Mutations in a minibinder designed against bacterial GrpE

The binder covered a largely helical surface of GrpE, where a stretch of hydrophobic side chains was bordered by charged ones. No binding was measured; all structures and outcomes described here were computed.

Target sequence: MIKKEKKSKETVQVSNTDELVRVKAQMLRALADYDNLQKRVEKDRSRIEQMALVRVVEKLIPAVDMFLKANEHVKDDGLSLAVNSLLNVLKNEGIVMIQPKEGDGFDENQHEAVEAILDDEKDGLIKEMTMSGWKLNDDYIIRPAKVRVYRKEN

Starting binder, 66 residues with two helices facing the target: SDDDESDISLLILIARLYEILRFALIALERRGDPGGREIVREIRRVLESLEEDAEEIMERMRRRRR

The starting design served as the current lead until a variant outranked it. Round 1 combined L28→E in the binder's first helix with E38→K in its second. L28 had rested against target L79, and E38 against target M66. With both mutations, the binder was predicted to bind worse. The variant could not be placed reliably; a charge beside hydrophobic L79 may have been costly, but neither mutation was tested alone.

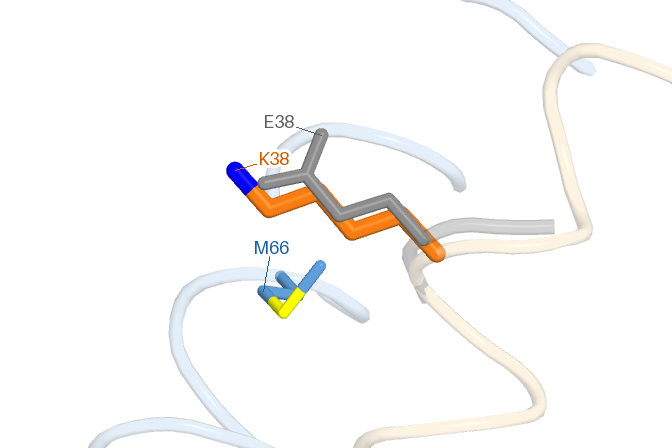
Binder E38→K near target M66, with the old side chain gray, the new one orange and target residues blue. In every panel, a dashed line is a polar contact in that particular model; the text goes by what most predictions agree on, which may be fewer bonds.

Round 2 made L13→Y and L28→F in the first helix, where the leucines had touched target E93 and L79, respectively. The pair was likely to be strongly detrimental to binding. Its position on the target was uncertain, and either aromatic ring may have fitted poorly in a leucine's place.

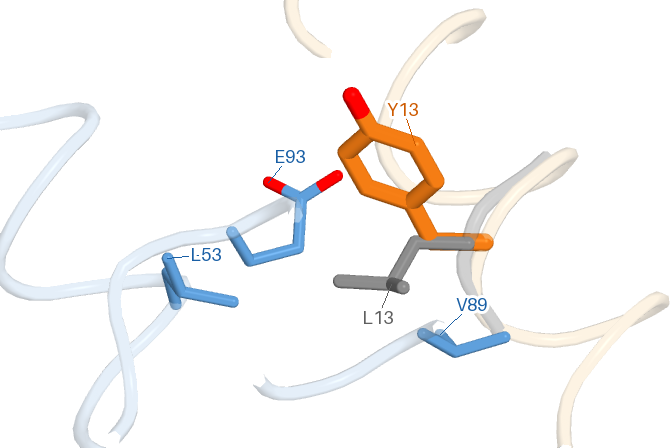
L13→Y, laid onto the earlier design's pose, with target L53, V89 and E93.

Round 3 made D2→L and L10→V in the same helix. D2 had formed a salt bridge and a backbone hydrogen bond with target R45, while L10 had grazed target A52, L53 and V56. Of the two designs, the better predicted binder was the current lead. No dependable complex emerged. Leucine cannot form a salt bridge and valine has less reach, so either could have contributed.

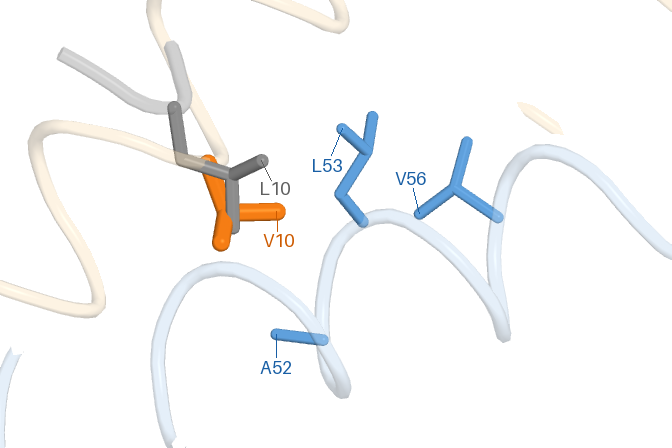
L10→V with target A52, L53 and V56.

Round 4 made L17→Y alone, midway along the first helix, where leucine had lain against target L60 and V89. The modelled binder bound far worse and had no well-defined placement. A bulky ring with a polar hydroxyl probably suited this hydrophobic site poorly.

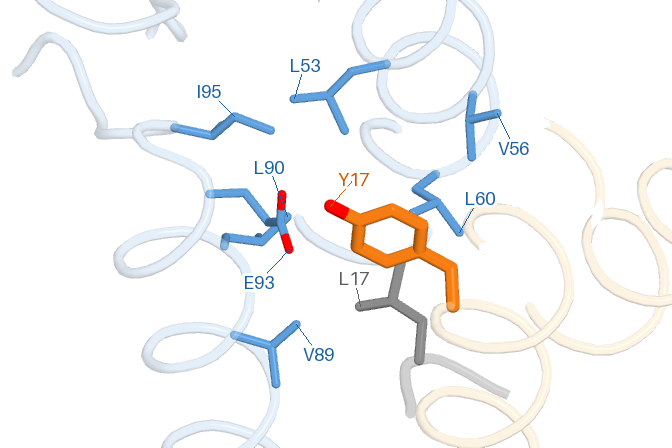
L17→Y with surrounding target residues, including V56, L60, V89 and E93.

Round 5 replaced the same leucine, and its contacts with target L60 and V89, through L17→A. This was likely to be detrimental to binding, and the placement was again uncertain. Alanine presumably left a gap; together with tyrosine, it suggested a site sized for leucine.

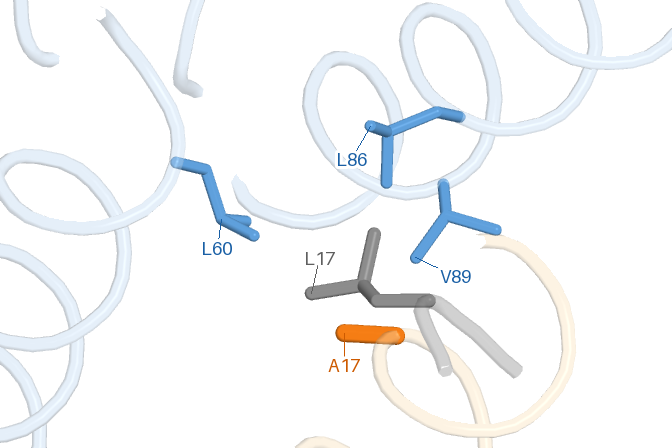
L17→A with target L60, L86 and V89.

Round 6 paired F23→Q in the first helix with I43→R in the second, which had contacted target G78 and F67, respectively. The prediction favored the current lead over the variant, which could not be positioned with confidence. Both mutations put polar groups on a nonpolar surface, a plausible cost.

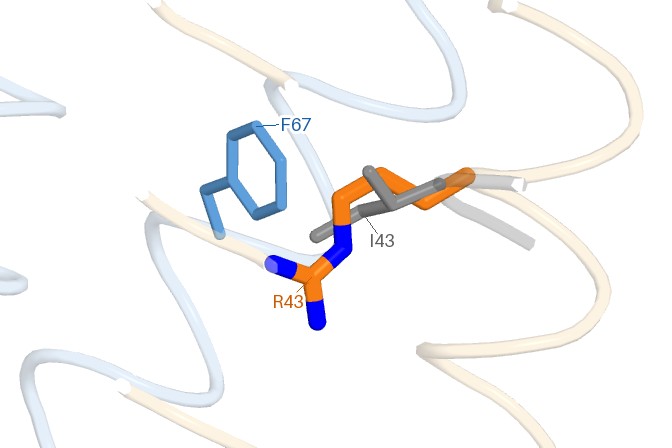
I43→R with target F67.

Round 7 made S9→R in the first helix, where serine had no consistent target contact. With this mutation, the binder was predicted to bind far better, and it became the current lead. R9 formed a salt bridge with target E49, probably because arginine offered the length and positive charge that serine lacked. The gain came despite the loss of binder D2's salt bridge to target R45 and binder I39's contact with target A70.

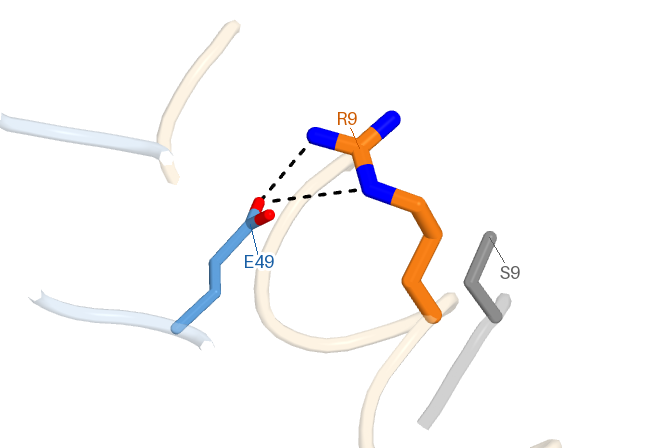
S9→R with target E49.

Round 8 combined S6→R and V46→F. S6 had hydrogen-bonded to target E49, and V46, in the second helix, had touched target L60. The pair was likely to harm binding greatly. R6 touched E49 without the hydrogen bond, and F46 spread across target K59, L60, P62 and A63. Among other shifts, binder L17 lost target V89, so the added bulk may have displaced the binder.

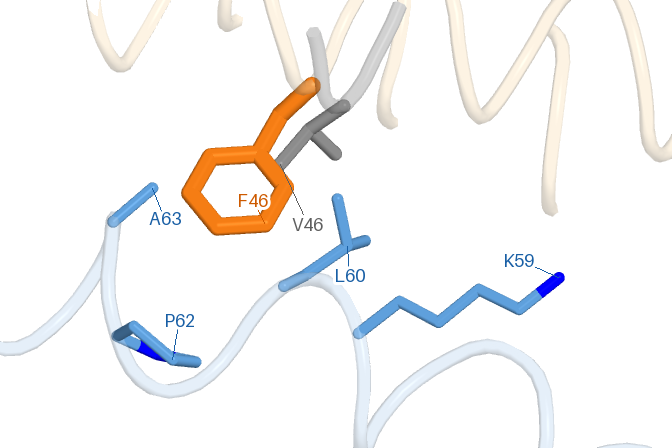
V46→F with target K59, L60, P62 and A63.

Round 9 made L13→E and E42→N. L13 had contacted target L53 and E93, and E42, in the second helix, had lain on target A63 and M66. Of the two designs, the current lead was by far the better predicted binder. The variant had no reliable placement. Glutamate may have lost leucine's hydrophobic fit and repelled E93, while asparagine offered less reach.

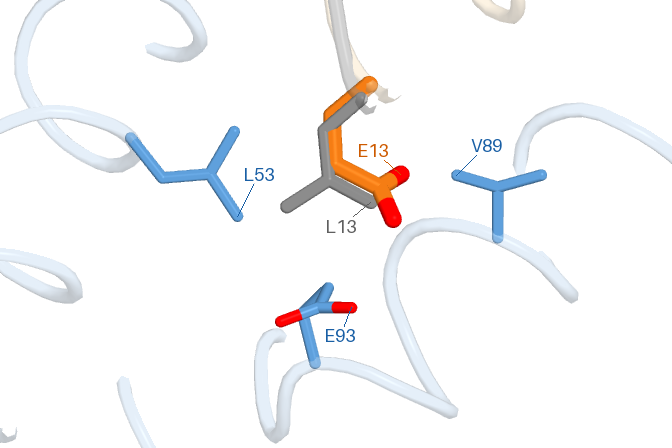
L13→E with target L53, V89 and E93.

Round 10 made F23→M and E42→W, replacing residues that had touched target G78 and target A63 and M66, respectively. The resulting binder was expected to bind far worse. M23 made no lasting contact, while W42 kept both neighbors and added target P62. Losing the ring over G78 or crowding position 42 could each have been responsible.

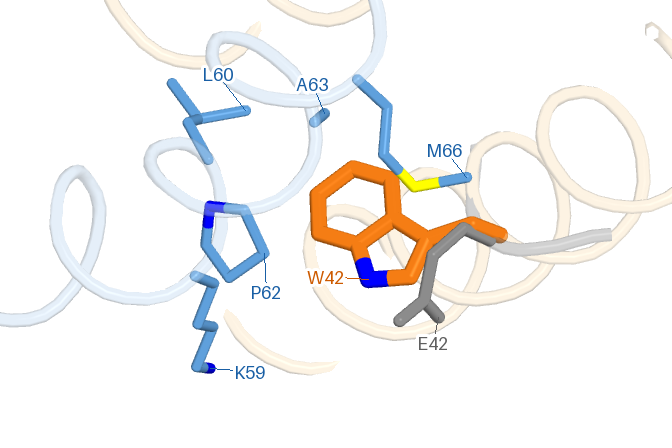
E42→W with target K59, L60, P62, A63 and M66.

Round 11 paired L13→K with A24→L, both in the first helix. L13 had touched target L53 and E93, and A24 target F67. The pair was likely to be very unfavorable for binding. K13 kept its neighbors and formed a salt bridge with E93, and L24 added target A82. However, binder L17 lost target V89 and binder I20 lost A82, suggesting that the new side chains disturbed the helix's seating.

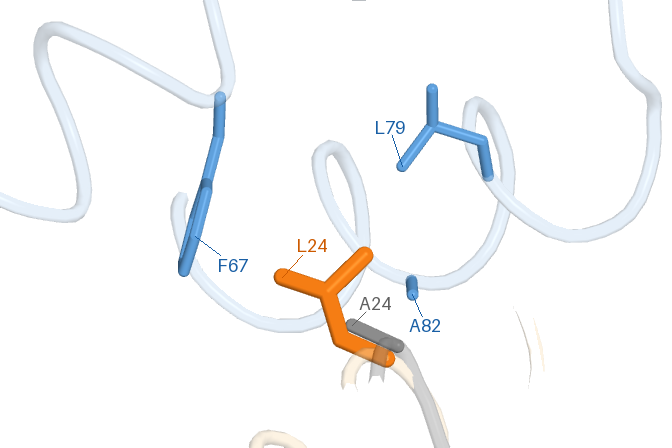
A24→L with target F67, L79 and A82.

Round 12 made L10→M and L21→I in the first helix. In the current lead, L10 touched target L53 and L21 had no persistent contact. Of the two designs, the better predicted binder was the variant, and both mutations were carried forward. M10 reached target A52 as well as L53, and I21 met target F67 and L86, although binder L28 lost target L79. Either residue may have improved the hydrophobic fit.

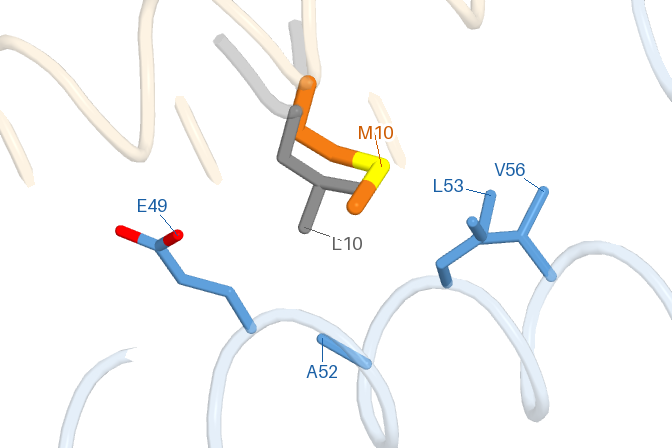
L10→M with target E49, A52, L53 and V56.

Round 13 combined A27→I in the first helix with V46→A in the second. A27 had touched target L79, and V46 target L60 and A63. With these mutations, the binder was predicted to bind better, and it became the current lead. I27 covered target G78 and L79, while A46 only brushed its former neighbors. Binder L28, E38 and E42 gained contacts with target L79, M66 and P62, respectively, while binder L17 lost target L60 and I21 lost target L86. Adding bulk at one site and trimming another may have let the helices settle differently.

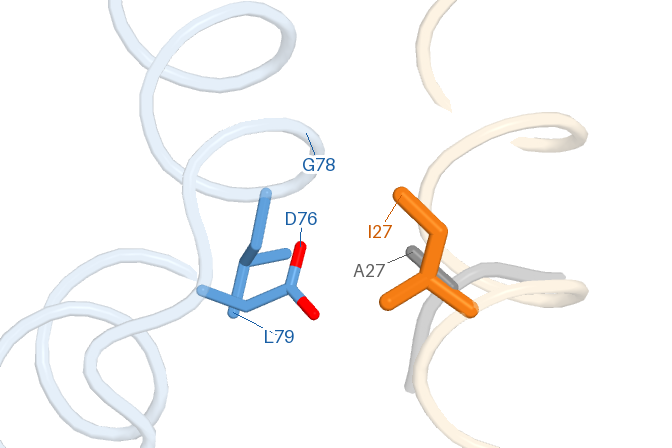
A27→I with target D76, G78 and L79.

Round 14 made G35→S in the connecting loop, which had no regular target contact at that position, and I39→L in the second helix, where isoleucine had touched target M66. The pair was likely to be neutral for binding and was not retained. S35 made no steady contact either. L39 added target F67, perhaps offset by binder I27 losing target L79 and E42 losing target P62.

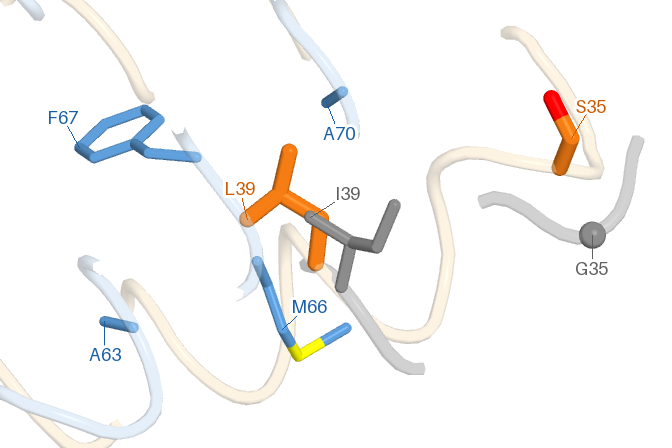
I39→L and G35→S with target A63, M66, F67 and A70.

Round 15 made S6→A, replacing the first-helix serine that hydrogen-bonded to target E49. Neither design was the better predicted binder, so serine stayed. A6 still touched E49, suggesting that the hydrogen bond mattered little, possibly because binder R9 already engaged that glutamate.

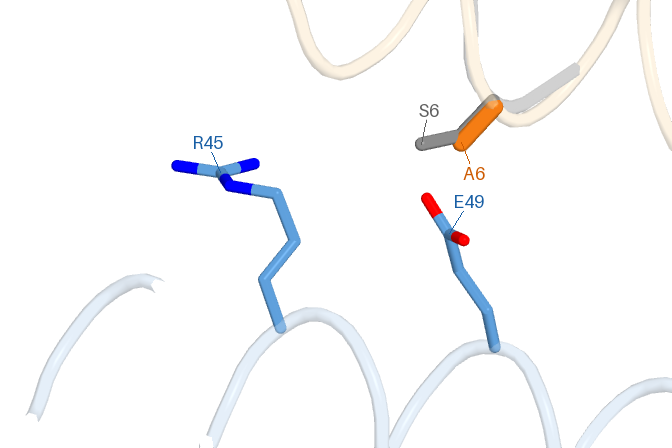
S6→A with target R45 and E49.

Round 16 paired L13→M with A24→L; the original residues had contacted target L53 and E93, and target F67, respectively. The modelled variant bound worse. M13 exchanged L53 for target V89, L24 added target A82, and binder I21 gained target L60. As in round 11, binder L17 lost V89 and I20 lost A82. This recurrence pointed to crowding by L24, although position 13 changed both times.

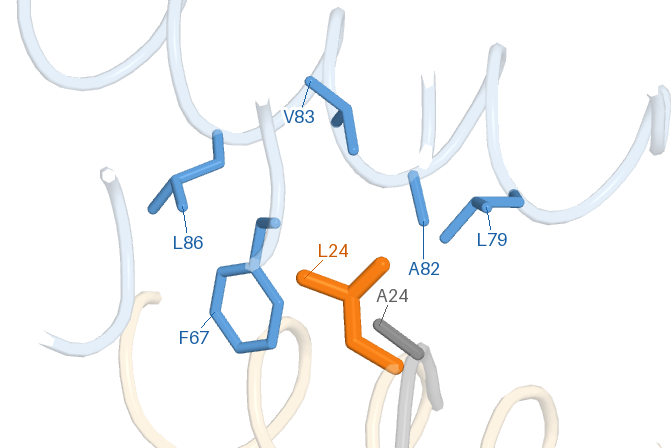
A24→L with target F67, L79, A82, V83 and L86.

The best design came from round 13 and carried S9→R, L10→M, L21→I, A27→I and V46→A. It was predicted to bind far better than the starting design, with a confidently modelled interface.

Final sequence: SDDDESDIRMLILIARLYEIIRFALIILERRGDPGGREIVREIRRALESLEEDAEEIMERMRRRRR

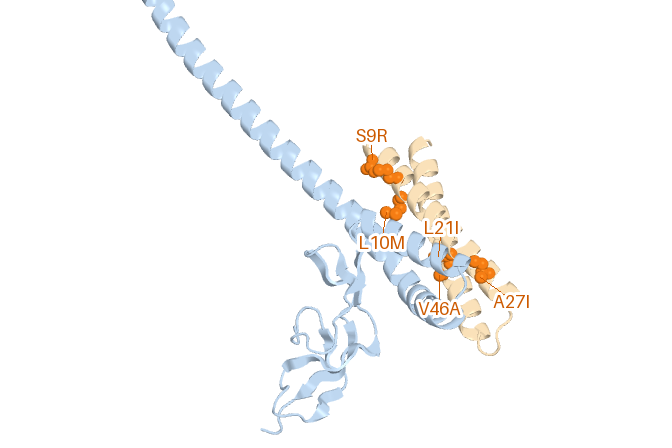
The final complex, with the target pale blue, the binder pale orange and side chains that differ from the start as orange spheres.

Overall, the predictions favored a closely fitted hydrophobic first helix: binder M10 and L13 on target L53, L17 on V89, I20 on A82, S85 and L86, a small A24 against F67, and I27 and L28 on L79. The second helix placed binder E38, I39 and E42 on target M66, and L50 on target L60. Complementary charges bordered this surface, with binder D2, R9 and D53 paired to target R45, E49 and K59. The clearest single-mutation evidence supported arginine at position 9 and leucine at 17, while position 6 accepted serine or alanine.

The predictions disfavored tyrosine or alanine at binder position 17. Less certainly, because these mutations came in pairs, they disfavored replacing L13, F23, L28 or E42, enlarging position 24 or 46, and introducing a charge at 43. Extra contacts, even a salt bridge, did not ensure better predicted binding when neighboring residues lost their fit.